The target is Coenzyme Q-binding protein COQ10 START domain-containing protein, from an unclassified *Rivularia* cyanobacterium; proteins of the COQ10 family are known for binding the greasy lipid coenzyme Q. The sequence used may be one domain of it.

Target sequence: MLDFKYSSIINAPVEVVWKFHQRADVVKLLIPPWQSIQVIRREGIFGIGTMTEYRLFLAALSITWVARHTECEEYRFFTEEQISGPFEFWRHQHKFERENNQTRLTDEIIFSLPGGETVDFMSGWLVKSQLEGMFRYRHQVTKRECEYNS

The site lies mostly along a helical stretch of the target, from Thr118 to Gln140. It mixes greasy residues (Val119, Met122, Trp125, Leu126) with polar ones (Ser123, Ser129, Gln130) and charged ones (Glu132, Arg136). Loop residues Pro33 to Ser36, Leu113 and Gly115 border it, as does Leu58 on a strand.

The binder is an 89-residue miniprotein whose two helices supply its contacts. No binding was measured: the structures and the effects described here all came from a structure prediction model.

Starting binder: MKLKKILKDALIILILFLVFFDDKARYGRYEKRARREAKEHGEDTPDEDEDPAFAEKQLRRFLRHFIEFLKFFVRILREVEEEERRRRQ

The predicted pose of the binder on its target:
């Protein structure tokens, strides 16, 4: 089991940052333009039970990834878990913490790869490297959308 | 079967690696374009991700790990072939 965290301060109140994540188009906004990821469908808008289907692709090859919201506490956190996809386990928690008039947004992902602890040890850095680039972009977009629209 | 699961797991990891490799290449082209456009408008570019030596070092590191992963993957395939040969005997 591997752990990844990315955290930054967003210059906007928690309520603004939370409401941004409730947008119907938020998933598309947060996908980096260089990544080969498509949103195939989304059932629900926000809250427990919301399900999103992604496709990771390379030319004619693709991997389908389905995640569902499993926890939601307004203005505090929400959590997604993989229902079907390339990981043995995947849980992504979004934490919102009020700091003065700003928000500390923390993304924490706990995951494991197929093939057990040996594969996690050998290949986990690859996944973490990709997550770093992805969340740097996602936090930049979140800052841009929340700080300029508030 | 255990053998089919091992092959499926190895294939999934291989596909993930190839997708991530393609993403790294596309990020490089994206960054290069963004740097060029900022230069045309006289804007400062971010220091951290604009070091050509940094990007090259990251790609070399990625390729080194890719080679080690391929060696591991080939070893798994050889073990599968040997197991099948034993079962046929």
């Amino acid at each position: 089991m591997l752990d990844f965290k990315y955290s930054s301060i967003i210059n906007a109140p928690v309520e603004v940052v939370w409401k941004f994540h409730q947008r119907a188009d938020v998933v598309k906004l947060l996908i980096p333009p260089w990544q080969s990821i498509q949103v195939i469908r989304r059932e629900g808008i926000f809250g427990i039970g919301t399900m999103t289907e992604y496709r990771l692709f390379l030319a004619a090859l693709s991997i389908t990834w389905v995640a569902r919201h499993t926890e939601c506490e307004e203005y505090r956190f929400f959590t997604e878990e993989q229902i079907s996809g390339p990981f043995e386990f995947w849980r992504h928690q979004h934490k919102f913490e009020r700091e003065n008039n700003q928000t500390r947004l923390t993304d924490e992902i706990i995951f494991s790869l197929p093939g057990g602890e040996t594969v996690d040890f050998m290949s986990g850095w690859l996944v973490k490297s990709q997550l770093e680039g992805m969340f740097r972009y996602r936090h930049q977009v979140t800052k841009r959308e929340c700080e300029y629209n508030s | 079967m255990k053998l089919k699961k091992i092959l499926k797991d190895a294939l999934i990891i291989l596909i993930l690696f190839l997708v991530f490799f393609d993403d790294k290449a596309r990020y490089g082209r994206y960054e290069k374009r963004a740097r060029r456009e900022a230069k045309e408008h006289g804007e400062d570019t971010p220091d951290e991700d604009e070091d050509p030596a940094f990007a090259e070092k990251q790609l070399r590191r990625f390729l080194r790990h890719f080679i080690e992963f391929l060696k591991f993957f080939v070893r798994i395939l050889r073990e599968v072939e040997e197991e099948e040969r034993r079962r046929r005997q």

The model could not place this starting binder convincingly, so its contacts were unknown. In each round, replacements were made on the best design so far, called the baseline.

### Round 1: F17Y/K24Y/Y27M

All three replacements sat on the binder's first helix. With no reliable starting pose, the old residues could not be assigned any contacts. The verdict on F17Y/K24Y/Y27M was predicted improved binding, and the trio became the baseline. In the new pose, binder Tyr17 hydrogen bonded to the target's Ser123 and lay against Met-free neighbor Leu126, Tyr24 hydrogen bonded to Ser129 and covered Gln130, and Met27 met Trp34. Tyrosine probably suited this mixed surface because it offers both a ring and a hydroxyl, though the three effects could not be separated.

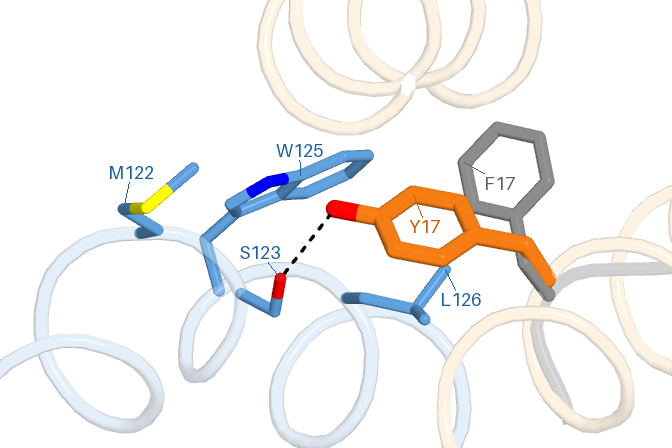
F17Y on the binder, with the old side chain in gray, the new one in orange, and the target's Met122, Ser123, Trp125 and Leu126 in blue. Throughout, dashed lines are the polar contacts of just the one model drawn; a bond that most other predictions lack is treated as absent in the text.

### Round 2: I13V

Binder Ile13, on the first helix, touched the target's Leu113, Pro114 and Val119. Carrying I13V, the binder was predicted to form a stronger interaction with the target than the baseline did, so Val13 was kept. The shorter valine still touched Pro114 and Val119 but no longer reached Leu113. The contacts alone do not explain a gain; they show only that a smaller greasy side chain was enough here.

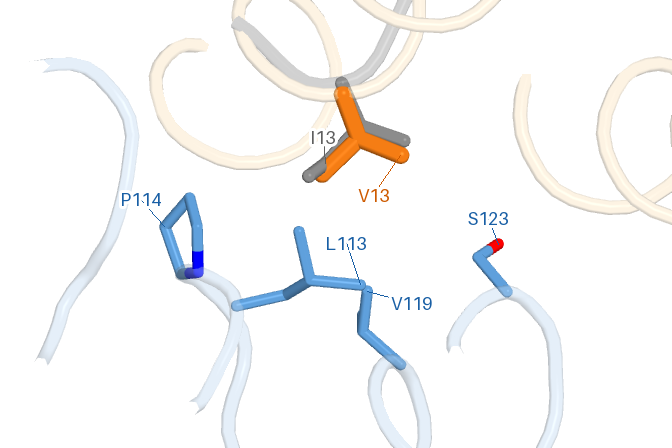
I13V on the binder, near the target's Leu113, Pro114, Val119 and Ser123.

### Round 3: D51N/Q58R/F62Y

These replacements fell on the second helix. Asp51 had no steady contact, Gln58 lay on the target's Trp125 and hydrogen bonded to Ser129, and Phe62 covered Trp125 and Leu126. Should D51N/Q58R/F62Y be made, recognition of the target was predicted to deteriorate, so the baseline stood. Tyr62 kept both of its predecessor's contacts, and Asn51 still had none. Arg58 lost the hydrogen bond and most of its hold on Trp125, a likely contributor to the loss, although the three were tried only together.

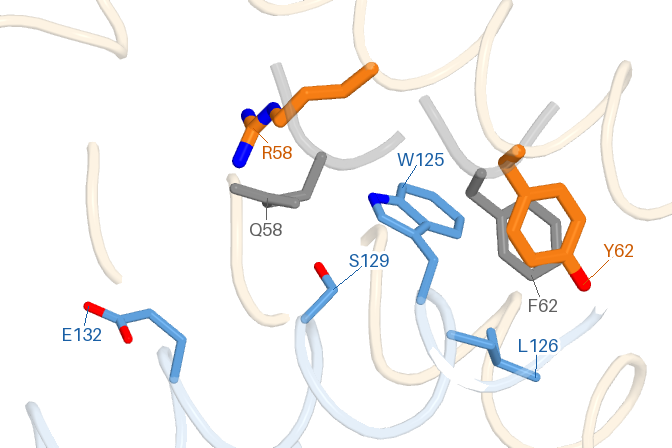
F62Y and Q58R on the binder, near the target's Trp125, Leu126, Ser129 and Glu132.

### Round 4: V19E/E68D

Val19, on the first helix, made slight contact with the target's Leu58, and Glu68, on the second, grazed Met122. Our calculations indicated that V19E/E68D disfavored complex formation with the target, and neither replacement was kept. Glu19 actually lay more fully against Leu58, while Asp68 lost its touch on Met122. Placing a negative charge against a greasy leucine was probably unfavorable, but the pair leaves the share of each change open.

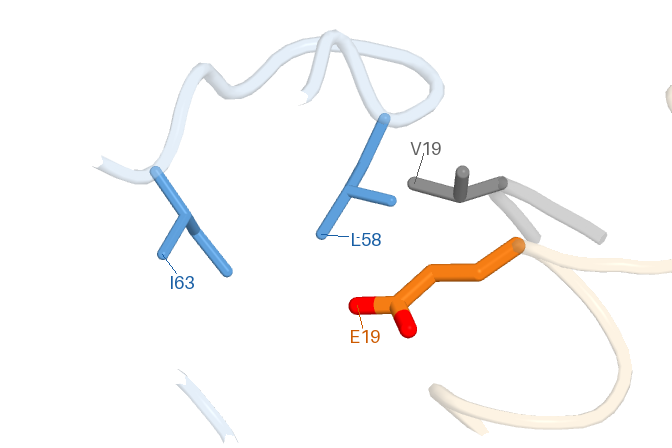
V19E on the binder, near the target's Leu58 and Ile63.

### Round 5: F20Y

Phe20, on the first helix, covered the target's Leu126, Val127 and Gln130, and its backbone hydrogen bonded to Gln130. Incorporating F20Y was predicted to reduce affinity, so Phe20 stayed. Tyr20 touched the same three residues, and its side chain now hydrogen bonded to Gln130. On paper little was lost at this position, and the contacts do not account for the result.

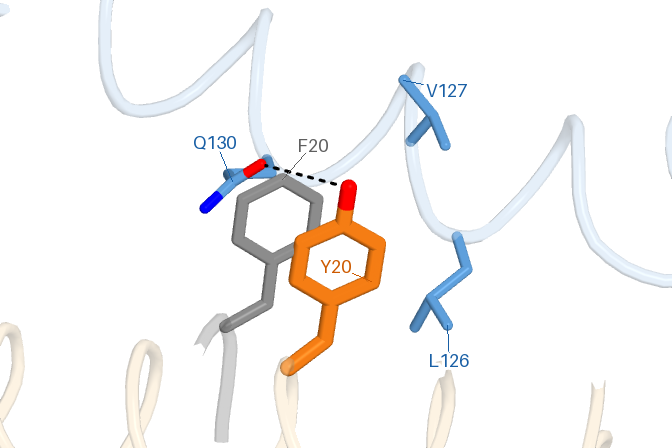
F20Y on the binder, near the target's Leu126, Val127 and Gln130.

### Round 6: L18K/Y30R/R61M

Leu18 touched the target's Leu58, and Tyr30 covered Pro33 and Trp34, both from the first helix. Arg61, on the second, lay on Trp125. For this binder, L18K/Y30R/R61M was predicted to hinder binding severely, and the baseline was unchanged. The model no longer gave a trustworthy pose, so there were no new contacts to read. Two of the changes put positive charge where greasy or aromatic side chains had met greasy or aromatic target residues, which may have been costly.

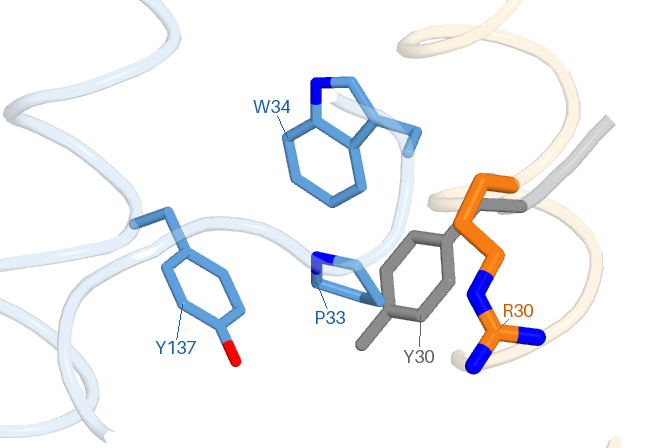
Y30R on the binder, near the target's Pro33, Trp34 and Tyr137.

### Round 7: F20L/Y24S/E50K

Phe20 still covered Leu126, Val127 and Gln130 of the target, Tyr24 hydrogen bonded to Ser129, and Glu50, on the second helix, came only marginally close to Arg136. The verdict on F20L/Y24S/E50K was predicted to be strongly reduced binding, and none was adopted. Again the pose became unreliable. Two aromatic rings had been removed at once, and a lysine now stood in the neighborhood of the target's arginine; either could have contributed.

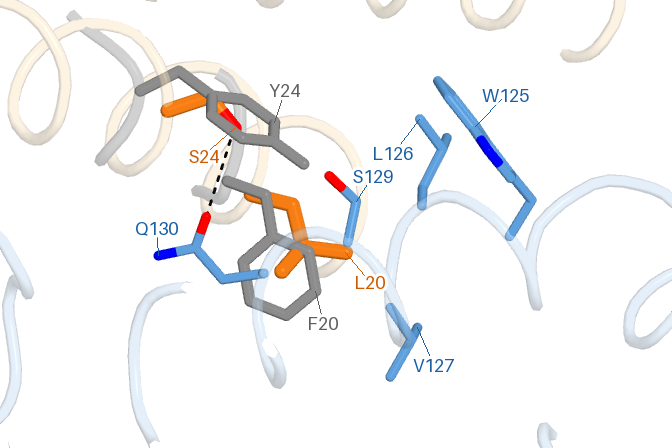
F20L and Y24S on the binder, near the target's Trp125, Leu126, Val127, Ser129 and Gln130.

### Round 8: I12W/E50D/F72G

Ile12, on the first helix, touched the target's Pro86 and Pro114. On the second, Glu50 barely reached Arg136, and Phe72 covered Met122. Carrying I12W/E50D/F72G, the binder was predicted to form a weaker interaction with the target than the baseline did, so all three were dropped. None of the new residues held a steady contact. Glycine has no side chain to cover Met122, one plausible part of the loss.

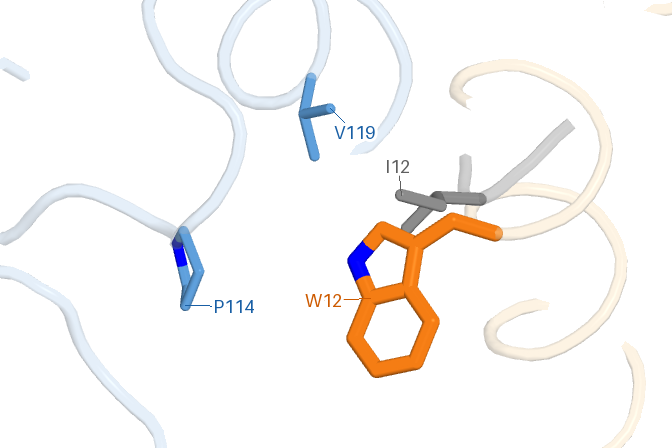
I12W on the binder, with the old binder laid onto the new pose, near the target's Pro114 and Val119.

### Round 9: D47E

Asp47 sat in the loop between the binder's helices and had no steady contact with the target. Should D47E be made, recognition of the target was predicted to continue essentially unaltered, and Asp47 was retained. Glu47 had no steady contact either. The charge was the same and the position stood clear of the interface, which fits a neutral result.

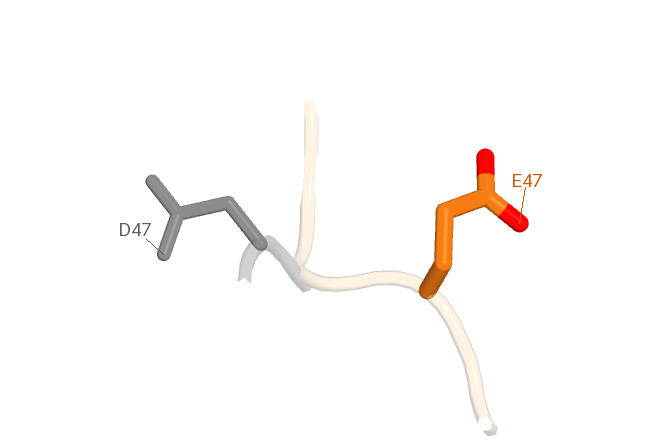
D47E on the binder, with the old binder laid onto the new pose and no target residue close enough to be drawn.

### Round 10: L16M/D23V

Both positions lay on the first helix: Leu16 touched the target's Pro86, and Asp23 touched Gln35. Our calculations indicated that L16M/D23V favored complex formation with the target, and both entered the baseline. The binder shifted in its pose. Met16 now met Leu113 and Ser123, Val23 lay against Gln130, and binder Asp9 reached Thr118 and Val119. Exchanging a charged side chain for a greasy one may have helped the helix settle, but the two changes were not tested apart.

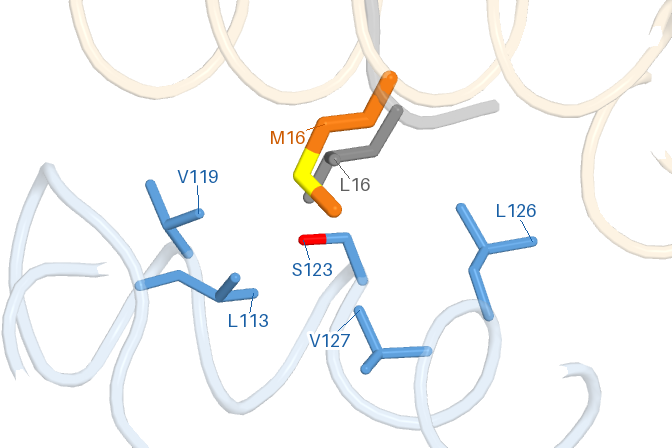
L16M on the binder, with the old binder laid onto the new pose, near the target's Leu113, Val119, Ser123, Leu126 and Val127.

### Round 11: K32E

Lys32, toward the end of the first helix, had no steady contact with the target. Incorporating K32E was predicted not to alter affinity appreciably, so the baseline kept its lysine. Glu32 was equally free of contacts. Even a full reversal of charge seemed to matter little at a position this far from the target.

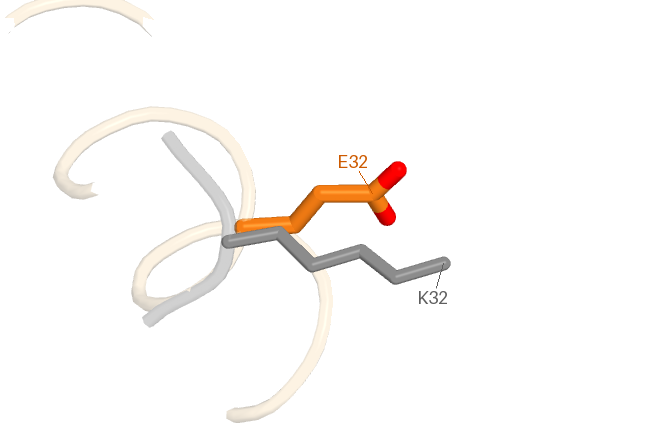
K32E on the binder, with no target residue close enough to be drawn.

### Round 12: D47E

The same loop replacement was tried again, now on the shifted baseline, where Asp47 still had no steady contact. For this binder, D47E was once more predicted to be about neutral for binding, and Asp47 remained. Glu47 just reached the target's Gln140, and the backbone of binder Asp51 gained a hydrogen bond to Arg136. So slight a touch from the longer side chain probably added little.

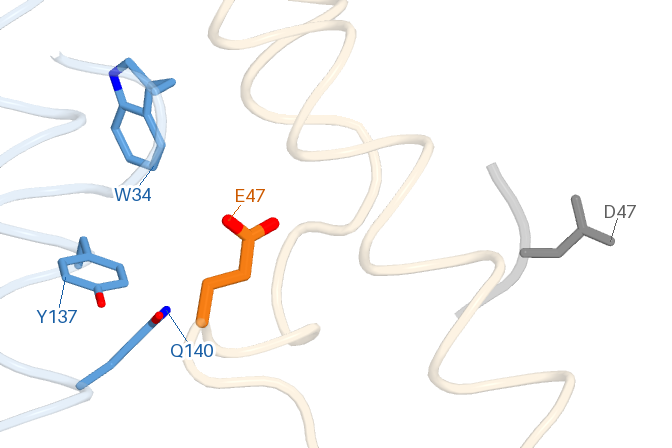
D47E on the binder, with the old binder laid onto the new pose, near the target's Trp34, Tyr137 and Gln140.

### Round 13: F54Y/F72Y

On the second helix, Phe54 covered the target's Glu132, Gly133 and Arg136, and Phe72 covered Met122. The verdict on F54Y/F72Y was predicted to be roughly unchanged binding, and both phenylalanines stayed. Tyr54 held on to Arg136 alone, while Tyr72 still covered Met122. Keeping an aromatic ring at both positions may explain why so little changed.

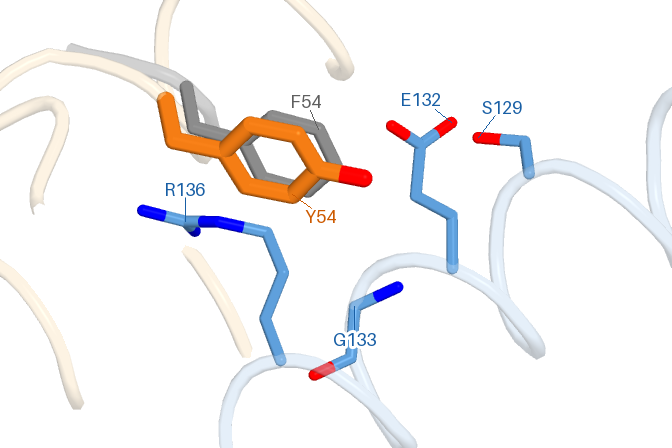
F54Y on the binder, near the target's Ser129, Glu132, Gly133 and Arg136.

### Round 14: F20L/F72A

Phe20 touched the target's Leu126, Val127 and Gln130, and Phe72 touched Met122. Carrying F20L/F72A, the binder was predicted to form a weaker interaction with the target than the baseline did, and neither was adopted. Leu20 kept Leu126 and Gln130 but lost Val127, and Ala72 lost Met122. Binder Arg61 gained a salt bridge with Glu132, evidently without making up the difference. Less greasy surface was buried at both positions, a likely cause.

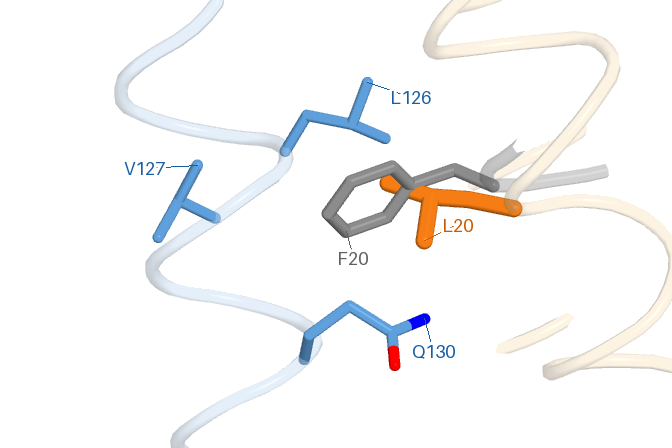
F20L on the binder, near the target's Leu126, Val127 and Gln130.

### Round 15: M16Y/Y24S

Met16 touched the target's Leu113 and Ser123. Tyr24 covered Leu126 and Gln130 and hydrogen bonded to Ser129. Should M16Y/Y24S be made, recognition of the target was predicted to deteriorate sharply, so the baseline stood. Tyr16 kept both old contacts and added Val119. Ser24 managed only a hydrogen bond to Gln130, being too small to replace the tyrosine ring, so the loss there is the likelier cause, though not an isolated one.

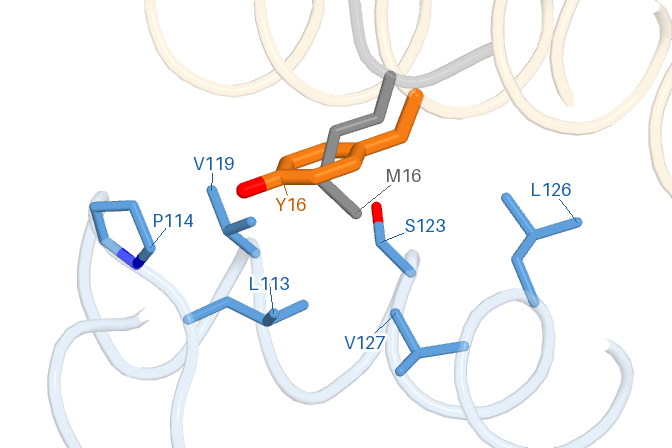
M16Y on the binder, near the target's Leu113, Pro114, Val119, Ser123, Leu126 and Val127.

### Round 16: Y24R

This round changed Tyr24 alone, with its contacts to the target's Leu126, Gln130 and Ser129. Our calculations indicated that Y24R strongly disfavored complex formation with the target, and Tyr24 was kept. Arg24 held no steady contact at all. An arginine is long and polar enough to hydrogen bond, but it carries a charge and lacks the ring that had covered Leu126, which probably explains the loss.

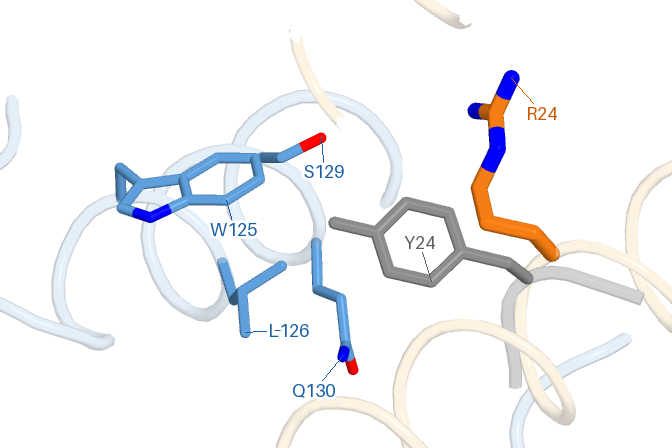
Y24R on the binder, near the target's Trp125, Leu126, Ser129 and Gln130.

### Round 17: D22P/E31Y

On the first helix, the side chain of Asp22 hydrogen bonded to the backbone of the target's Ala59, while Glu31 had no steady contact. Incorporating D22P/E31Y was predicted to boost affinity, and both joined the baseline. Pro22 gave up the Ala59 contacts, but Tyr31 lay against Trp34. Elsewhere, Tyr24 gained a hydrogen bond to Gln130, and Asp51 a salt bridge with Arg136. An aromatic side chain meeting Trp34 is a reasonable source of the gain, though proline's share is unknown.

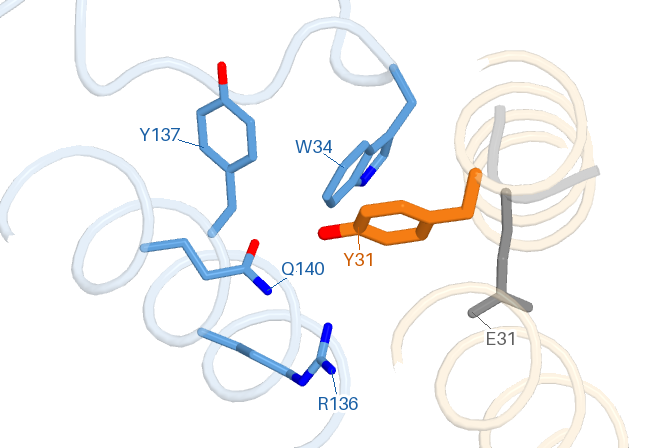
E31Y on the binder, near the target's Trp34, Arg136, Tyr137 and Gln140.

### Round 18: F20A/K39R

Phe20 now touched the target's Leu58, Leu126 and Gln130, and Lys39 touched nothing steadily. For this binder, F20A/K39R was predicted to help binding, and both were carried forward. Ala20 kept only Leu126, and Arg39 remained without contacts. Meanwhile binder Arg26 gained a hydrogen bond to Ser36, and Tyr31 one to Gln140. Why a smaller residue should do better here, when leucine and tyrosine had not, is not explained by the contacts.

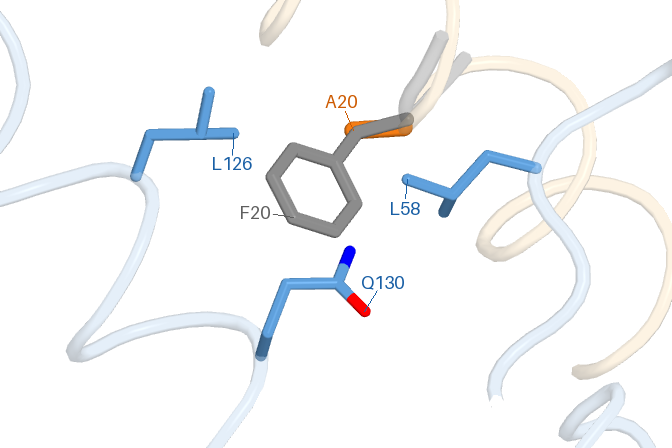
F20A on the binder, near the target's Leu58, Leu126 and Gln130.

### What this target wants from a binder

The product of round 18 was the best design overall, predicted to bind far better than the starting one.

Final binder: MKLKKILKDALIVLIMYLVAFPVYARMGRYYKRARREAREHGEDTPDEDEDPAFAEKQLRRFLRHFIEFLKFFVRILREVEEEERRRRQ

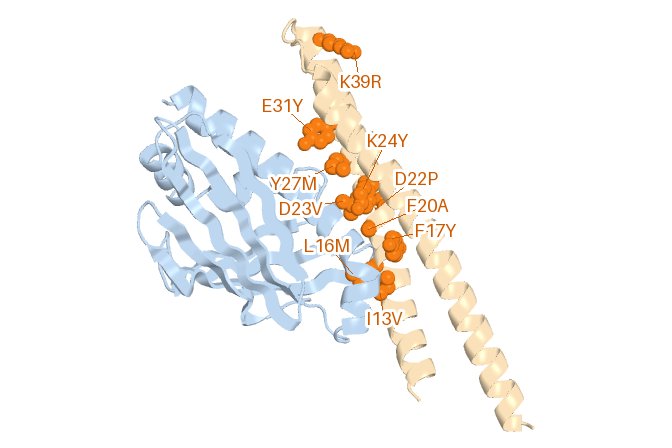
The whole final complex, with the target in pale blue, the binder in pale orange, and the side chains that differ from the start as orange spheres.

The predictions favor a first helix lined with greasy and aromatic side chains. Position 24 is the clearest case: tyrosine covered Leu126 and Gln130 and hydrogen bonded to Ser129, arginine alone was heavily penalized, and serine fared badly in both combinations that included it. Position 13 favored a compact greasy residue, valine over isoleucine. Tyrosines at 30 and 31 and methionine at 27 gathered around the target's Trp34, with Tyr17 on Leu126, though these rest on grouped changes or on contacts alone.

On the second helix, Phe62 and His65 met Trp125, Phe69 and Phe72 met Met122, and Phe54 met Glu132, Gly133 and Arg136. An aromatic ring looked worth keeping at 72, since glycine and alanine both appeared in weaker combinations while tyrosine appeared in a neutral one. Polar partners had a place too: Gln58 with Ser129, and Asp51 with Arg136 and Gln140.

The predictions advise against charge facing the greasy patches, firmly at 24 and more tentatively at 18, 19 and 30, where it was tried only in company. Position 20 calls for caution, because alanine entered with a partner and on a later baseline than tyrosine. Positions 32 and 47, away from the main contacts, offered little to gain from the changes tried.